The target is an integrase from Rhodanobacteraceae: MTLRKPHSGKYLRPASEIALQSEQRLHKSLVRIGNDAAHYLRCFRTAHGRQLALNRVNAGIYVWTEAVWEHAPNRFQTMRKKRYTEHQPRIATLEANAARLYKGNPADYWCFPTLGDLDAFTDWYKAL

The starting binder is an antibody Fv: VH: EVQLQQSGPELVKPGASVKMSCKASGYTITSYSMHWVKQKPGQGLEWIGYIIPNTGDTKYNEKFKGKATLTSDKSSSTAYMELSSLTSEDSAVYYCARDTPLEYWGQGTLVTVSA VL: DIVMTQSPATLSVTPGDRVSLSCRASQSVSKFLHWYRQKSHESPRLLIKYATKLESGIPSRFSGSGSGSDFTLSINSVEPEDVGVYYCQNDYSVELTFGSGTKLEIK

Modelled complex:
Amino acid sequence: MTLRKPHSGKYLRPASEIALQSEQRLHKSLVRIGNDAAHYLRCFRTAHGRQLALNRVNAGIYVWTEAVWEHAPNRFQTMRKKRYTEHQPRIATLEANAARLYKGNPADYWCFPTLGDLDAFTDWYKAL
Amino acid sequence: EVQLQQSGPELVKPGASVKMSCKASGYTITSYSMHWVKQKPGQGLEWIGYIIPNTGDTKYNEKFKGKATLTSDKSSSTAYMELSSLTSEDSAVYYCARDTPLEYWGQGTLVTVSA
Amino acid sequence: DIVMTQSPATLSVTPGDRVSLSCRASQSVSKFLHWYRQKSHESPRLLIKYATKLESGIPSRFSGSGSGSDFTLSINSVEPEDVGVYYCQNDYSVELTFGSGTKLEIK
């Protein structure tokens, strides 16, 4: 694996295959927001304005959402990774790219085992 | 083109074990789960469980715990199910199906348990 | 376990009839309900996903409705090729369950 060096002198880790596949599915289902300068996140919104951000480099499907954990269907119960209260710090790139997921708001972090799990979650999430 | 090709029919004796295969093509097997479904002759569909080939994680219908064992081989894009301690109640067609909703199905493997 | 109850068990119709097949869940499954048709000696085929979404390649005479615990599969004008057994399936919980099926036959 050869990492491409940006003009800043730091190397960027390439996105995993499953993260790229996830990104393509989300792009077909949701509205892309934010910009490509956020190398490690790809951010989206639903038609109702709810935000979702994909962690682009993980070797799994890791996703930030608005705080919906308590209302999510039971099938996603084991896919919950972490709940963030409105005061808890989190990655800074969310501020400019998916502000509803950044500090000042509660947010949820998920790991979906498969693309089918991602699709099922996205279909539910966008209806909220 | 997504295809699931299952192994051929099995005629086996009570008390034996059988291992059947489901070879996947046309997609990335590590991005999806593989489900297994039982159908006794003239009867309905019964979910056995799934495997996630990427991680090896499995989930079983409680009824099939200890009866069915799900495995996979990422390098050959093949999922397997082994049925142990066979009885006449295990005589059925067994399907593999990709993910949920169960969009792609194999053709089924007929297992006949006969003395 | 979520029990899926289908009715009627058998439905005999004339080509051109509009038919409705019922599926009830023992508790809410939201919209995580899928419909399959199995023709004689074939594998099941997905028809409707998430209660209302028509699967690609399925004729538009098929439609699905409902949410929560009461679901309906409708065939606007039955054709002879629609003969088979129709199953509903919950996808709300980790353990999947199928209904017992509705057999559709032509008079």
């Amino acid at each position: 694996m050869t990492l491409r060096k940006p003009h800043s002198g730091k190397y960027l880790r390439p996105a995993s295959e499953i993260a790229l596949q996830s990104e393509q599915r989300l792009h077909k289902s949701l509205v892309r927001i934010g910009n490509d300068a956020a190398h490690y996140l790809r951010c989206f919104r639903t038609a109702h304005g709810r935000q979702l951000a994909l962690n682009r480099v993980n070797a799994g499907i890791y996703v930030w959402t608005e705080a919906v954990w308590e209302h999510a269907p039971n099938r996603f119960q084991t896919m919950r990774k972490k709940r963030y209260t409105e005061h808890q710090p989190r990655i800074a790139t969310l501020e400019a790219n998916a502000a509803r997921l950044y500090k000042g708001n509660p947010a949820d972090y998920w790991c979906f085992p498969t693309l089918g799990d991602l699709d099922a979650f996205t279909d539910w999430y966008k209806a909220l | 083109e997504v295809q699931l090709q299952q192994s051929g029919p099995e005629l086996v004796k009570p008390g034996a074990s059988v291992k059947m295969s489901c070879k996947a093509s046309g997609y990335t097997i590590t991005s999806y789960s593989m489900h297994w479904v039982k159908q006794k002759p003239g009867q309905g569909l019964e979910w056995i469980g799934y495997i996630i080939p990427n991680t090896g994680d499995t989930k079983y219908n409680e009824k099939f715990k200890g009866k069915a064992t799900l495995t996979s081989d990422k390098s050959s894009s093949t999922a397997y199910m082994e049925l142990s301690s066979l009885t006449s109640e295990d005589s059925a067609v067994y399907y593999c199906a990709r993910d949920t909703p169960l969009e792609y199905w194999g053709q089924g493997t007929l297992v006949t348990v006969s003395a | 376990d979520i029990v899926m109850t289908q009715s009627p068990a058998t439905l005999s119709v004339t080509p051109g009839d509009r038919v409705s097949l019922s599926c009830r869940a023992s508790q809410s499954v939201s919209k995580f309900l899928h419909w399959y048709r199995q023709k004689s000696h074939e594998s099941p085929r997905l028809l409707i996903k998430y209660a209302t979404k028509l699967e690609s390649g399925i004729p538009s005479r098929f439609s699905g409705s409902g949410s929560g615990s009461d679901f309906t599969l409708s065939i606007n004008s039955v054709e002879p090729e629609d003969v088979g057994v129709y199953y509903c399936q919950n996808d709300y919980s980790v353990e999947l369950t199928f209904g017992s099926g509705t057999k559709l036959e032509i008079k």

The site is mostly helical, taking in E17 to R25, P73 to M79 and P113 to A127. Numbering is sequential along each chain, and binder residues are marked VH or VL. Every structure and change in binding here comes from computation, not experiment. Each design is compared with the parent sequence, the best so far.

## VH 31 and VL 91

VH S31 hydrogen-bonds to target Q21 and lies against L115, while VL D91 forms a salt bridge with R75. What follows from S to W at position 31 and D to E at position 91?

The design is predicted to bind far worse, with no reliable bound structure. The longer acid may misplace the salt bridge, but either swap could be responsible.

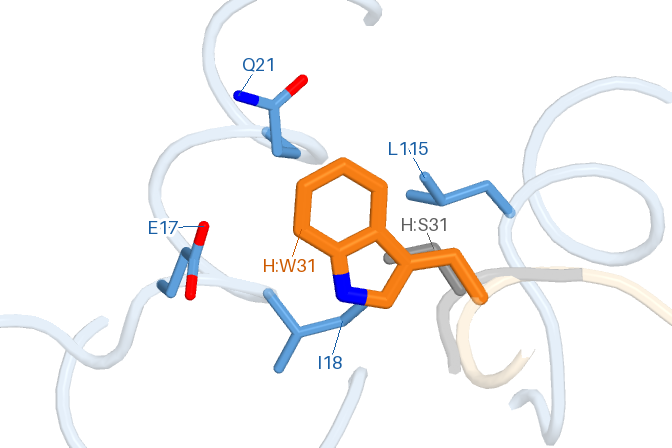
S to W at VH position 31 near target E17, I18, Q21 and L115, with the old side chain gray, the new orange and the target blue. Throughout, dashed lines are the polar contacts of just the one model drawn; a bond that most other predictions lack is treated as absent in the text.

## VL 32 and 91

VL F32 nestles among target P73, R75, F76, A120 and W124. What if F to N at position 32 accompanies D to E at VL position 91, the partner of R75?

The pair is predicted to be severely damaging, and the model cannot place the antibody convincingly. A small amide probably covers this largely nonpolar patch poorly, though E91 is also suspect.

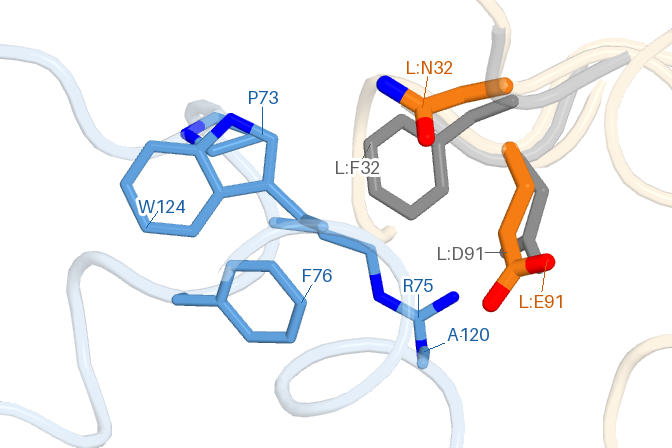
F to N at VL position 32 and D to E at 91, overlaid on the parent's pose near target R75, F76 and W124.

## VL 31

VL K31 meets target D123 through a salt bridge, packing and a hydrogen bond to its backbone. Does K to R at position 31 matter?

It is predicted to be advantageous, and joins the parent sequence. VL R31 keeps only the salt bridge. Its broad guanidinium group may pair better with the carboxylate, but the contacts alone do not explain the gain.

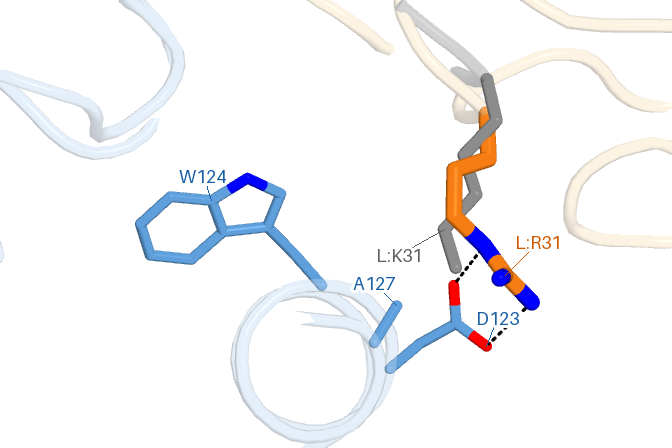
K to R at VL position 31 near target D123, W124 and A127.

## VH 99 and VL 94

VH D99 hydrogen-bonds to target T114 and the G116 backbone; VL V94 grazes N74 and R75. How do D to Q at position 99 and V to W at position 94 fare?

Predicted binding is far worse. VH Q99 keeps both bonds and VL W94 only brushes R75. Elsewhere, VH T28 and T100 lose hydrogen bonds to E17 and R75, and VH I52 leaves T114, suggesting that the larger side chains unsettle the fit.

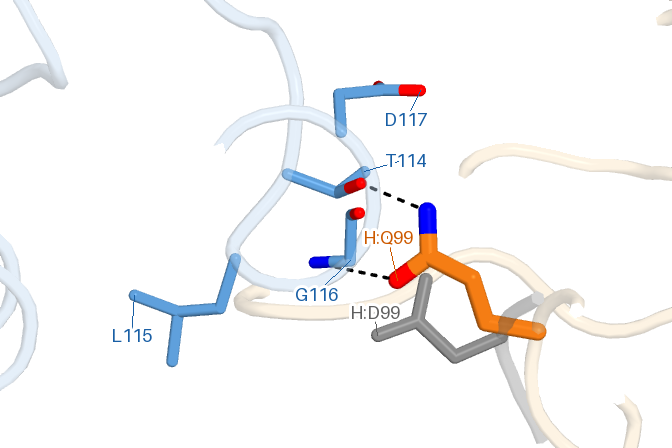
D to Q at VH position 99 near target T114, G116 and D117.

## VH 99 and VL 31

VH D99 bonds to target T114 and G116, and VL R31 pairs with D123. What about D to S at position 99 with R to K at position 31?

The predicted damage is large, leaving no dependable pose. Lysine merely restores the starting residue, so serine is the likely cause, perhaps too short to make aspartate's bonds.

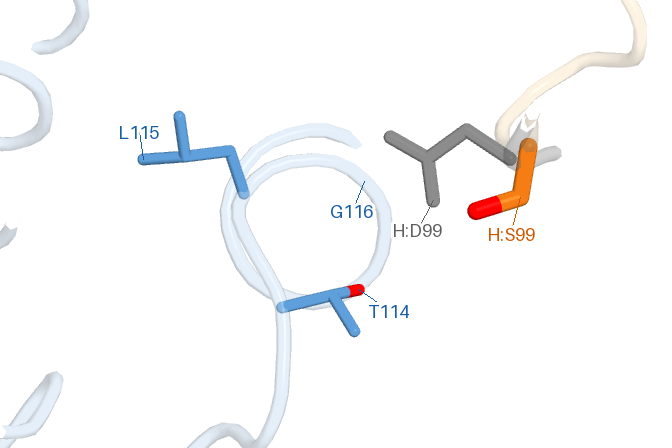
D to S at VH position 99, overlaid on the parent's pose near target T114, L115 and G116.

## VL 32

The VL F32 ring touches target P73, R75, F76, A120 and W124. With positive R75 so close, what does F to E at position 32 do?

This design is predicted to bind worse. The packing disappears, and VL E32 sits near negative D123 without bridging to R75. The patch appears to need a nonpolar surface.

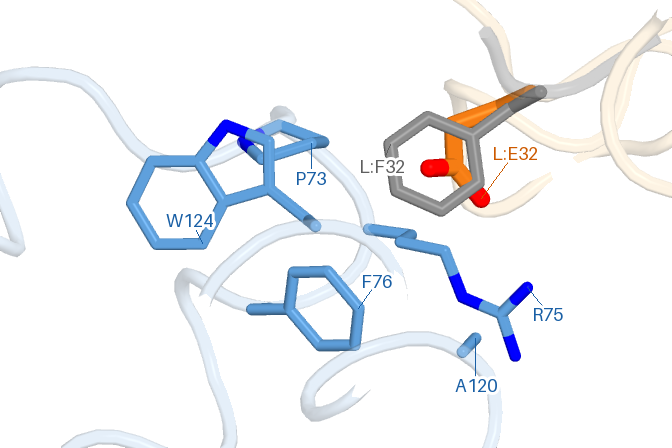
F to E at VL position 32 near target P73, R75, F76, A120 and W124.

## VH 52 and VL 50

VH I52 rests on target P113 and T114, and VL Y50 on A120 and D123. What comes of I to E at position 52 and Y to S at position 50?

Together they are predicted to be highly damaging, and the docking becomes uncertain. Both remove packing surface, a plausible cause, though their shares are unknown.

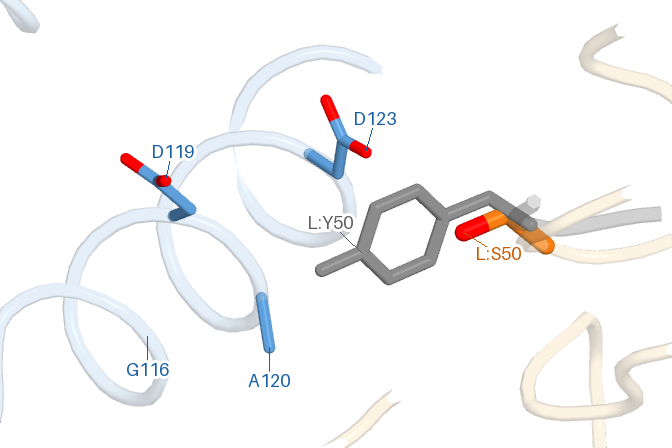
Y to S at VL position 50 near target D119, A120 and D123.

## VH 33 and VL 32

VH S33 lightly touches target T114, while VL F32 covers the patch around F76 and W124. How does the interface take S to F at position 33 and F to V at position 32?

Binding is predicted to be much worse, with no trustworthy complex. Valine is nonpolar but probably too small to replace the ring; the new VH phenylalanine may also interfere.

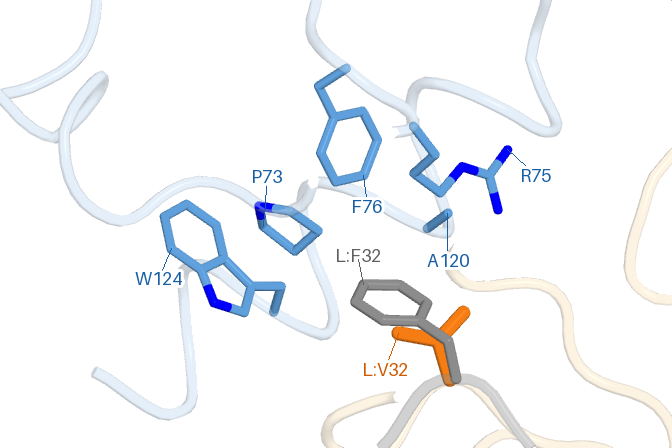
F to V at VL position 32, overlaid on the parent's pose near target P73, F76 and W124.

## VH 100 and VL 92

VH T100 hydrogen-bonds to target R75. VL Y92 leans on P73 and bonds to R75 backbone to backbone. What is the effect of T to P at position 100 and Y to L at position 92?

The design is predicted to bind worse. VH P100, lacking a hydroxyl, only skims R75 and G116. VL L92 keeps the backbone bond but loses P73. Either loss could account for the decline.

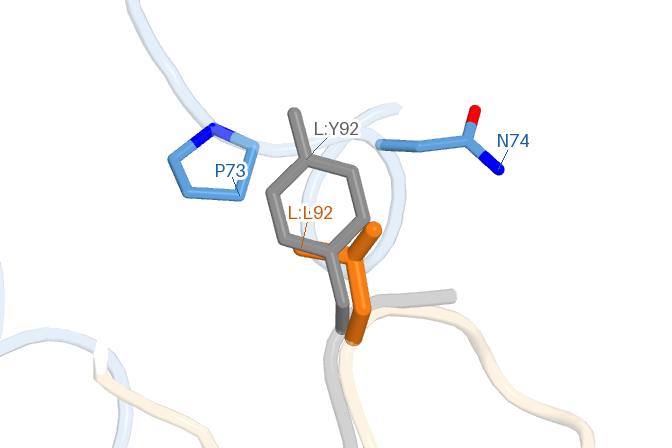
Y to L at VL position 92 near target P73 and N74.

## VH 31 and 33

VH S31 bonds to target Q21 and the L115 backbone, and VH S33 hardly reaches T114. What happens with S to M at position 31 and S to R at position 33?

The pair is predicted to be advantageous, and both swaps are carried forward. VH M31 keeps the backbone bond and spreads across E17, I18, Q21 and L115. VH R33 bridges to D117, although it approaches positive R75. Together these gains seem to outweigh the lost Q21 bond, VH T28's bond to E17 and VH I52's packing.

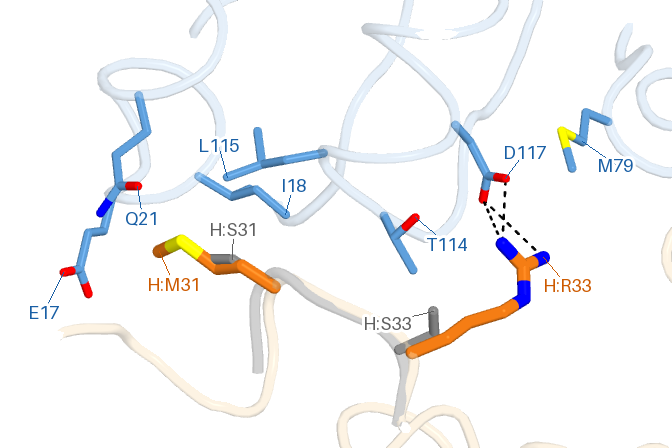
S to M at VH position 31 and S to R at 33 near target I18, Q21, L115 and D117.

## VH 31 and VL 93

VH M31 lies across target E17, I18, Q21 and L115, and VL S93 brushes R75. Where do M to W at position 31 and S to A at position 93 lead?

They are predicted to be damaging. VH W31 touches the same residues and VL A93 grazes N74 and R75, so the contacts offer no clear explanation. Tryptophan does dock here, hinting that VL E91 was the greater problem in the first design.

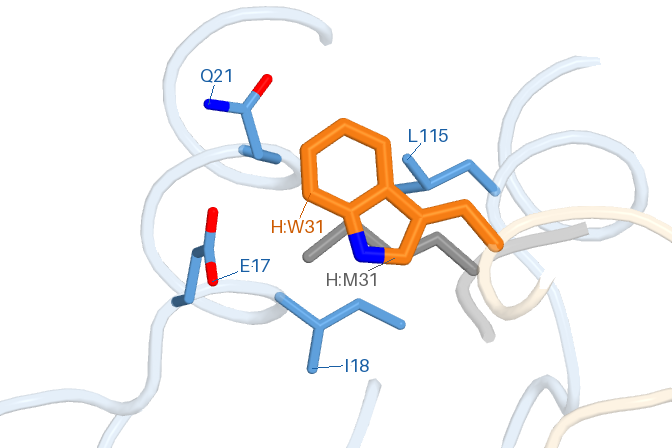
M to W at VH position 31 near target E17, I18, Q21 and L115.

## VH 99 and VL 92

VH D99 now bonds only to target T114; VL Y92 contacts P73, N74 and the R75 backbone. What about D to T at position 99 and Y to K at position 92?

Predicted binding falls sharply, and no credible pose emerges. Threonine may miss aspartate's bond, while lysine replaces a ring with positive charge near R75.

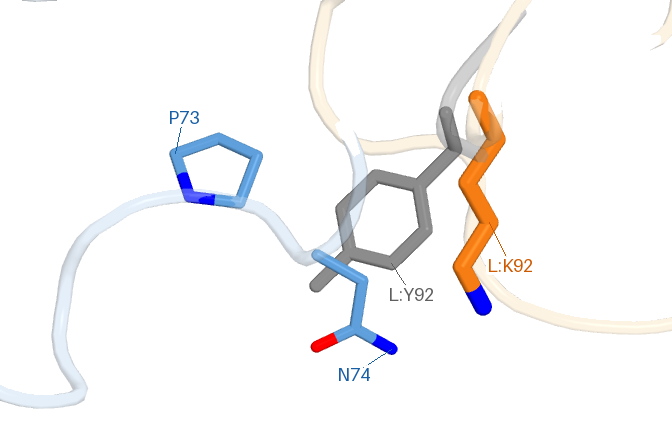
Y to K at VL position 92 near target P73 and N74.

## VL 30

VL S30 has no lasting contact with the target. What does S to G at position 30 change?

The swap is predicted to be tolerated, with binding about the same, and is not kept. Glycine also makes no steady contact. VH I52 regains P113 and VL R31 bonds to the D123 backbone, without evident benefit.

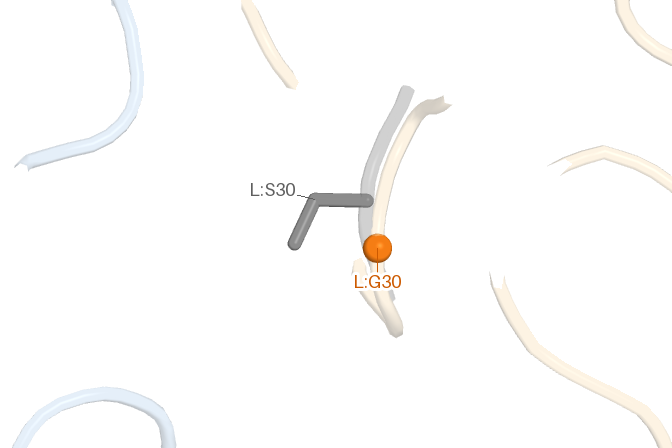
S to G at VL position 30, with no target residue close enough to draw.

## VH 102 and VL 93

VH L102 makes no steady target contact, and VL S93 just reaches R75. How do L to F at position 102 and S to N at position 93 fare?

This design is predicted to bind better and becomes the parent sequence. VL N93 hydrogen-bonds to target N74, VL Y92 adds a backbone bond to N74, and VH I52 returns to P113. The amide plausibly secures this edge, though VH F102, still making no steady contact, could help indirectly.

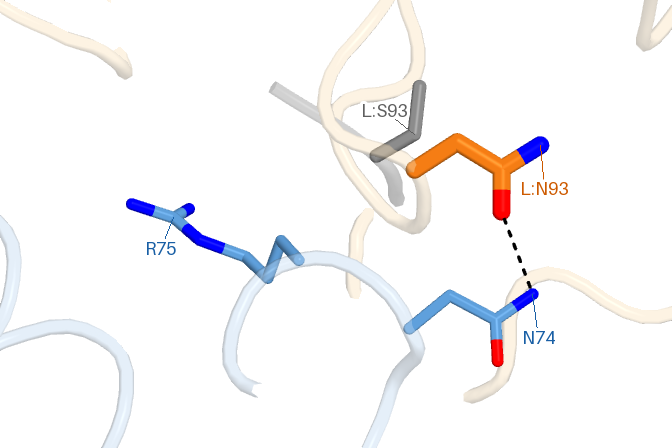
S to N at VL position 93 near target N74 and R75.

## VH 99 and VL 92

VH D99 bonds to target T114 but lies near negative D117. VL Y92 rests on P73 and N74, with backbone bonds to N74 and R75. What results from D to W at position 99 and Y to R at position 92?

The predicted loss is large, and the binding mode is unresolved. Tryptophan may crowd the T114 region, and arginine may repel R75; their effects cannot be separated.

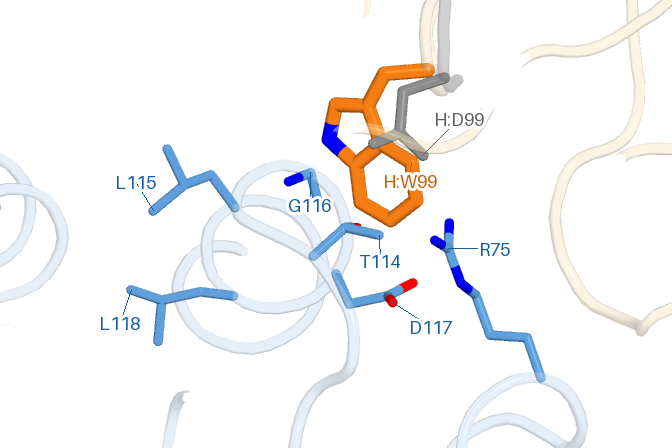
D to W at VH position 99, overlaid on the parent's pose near target T114, G116 and D117.

## What the target favors

The best design carries VH M31, R33 and F102 with VL R31 and N93: VH: EVQLQQSGPELVKPGASVKMSCKASGYTITMYRMHWVKQKPGQGLEWIGYIIPNTGDTKYNEKFKGKATLTSDKSSSTAYMELSSLTSEDSAVYYCARDTPFEYWGQGTLVTVSA VL: DIVMTQSPATLSVTPGDRVSLSCRASQSVSRFLHWYRQKSHESPRLLIKYATKLESGIPSRFSGSGSGSDFTLSINSVEPEDVGVYYCQNDYNVELTFGSGTKLEIK

It is predicted to bind far better than the start, with a confidently modelled interface.

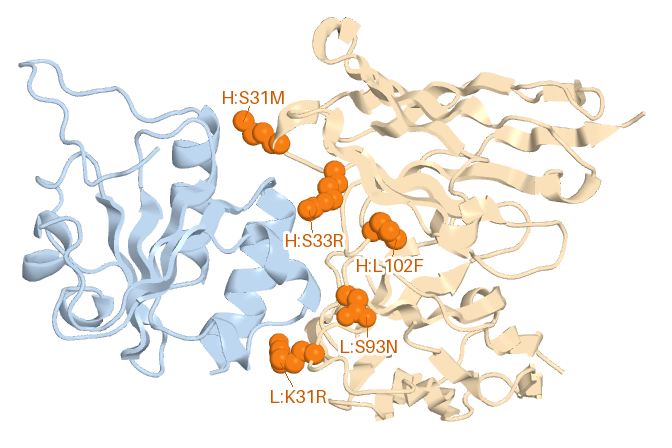
The final complex, with the target pale blue, the binder pale orange and side chains that differ from the start as orange spheres.

The predictions favor an aromatic ring at VL 32, against target F76 and W124, flanked by tyrosines at VL 50 and 92. They favor matched charges: arginine at VL 31 for D123, arginine at VH 33 for D117, and aspartate at VL 91 for R75. Flexible, nonpolar methionine suits VH 31 beside I18 and L115, aspartate suits VH 99 beside T114, and an amide at VL 93 reaches N74. Most of these preferences come from paired swaps and remain tentative.

The predictions argue against shrinking or charging those aromatic residues, lengthening VL D91, or replacing VH D99.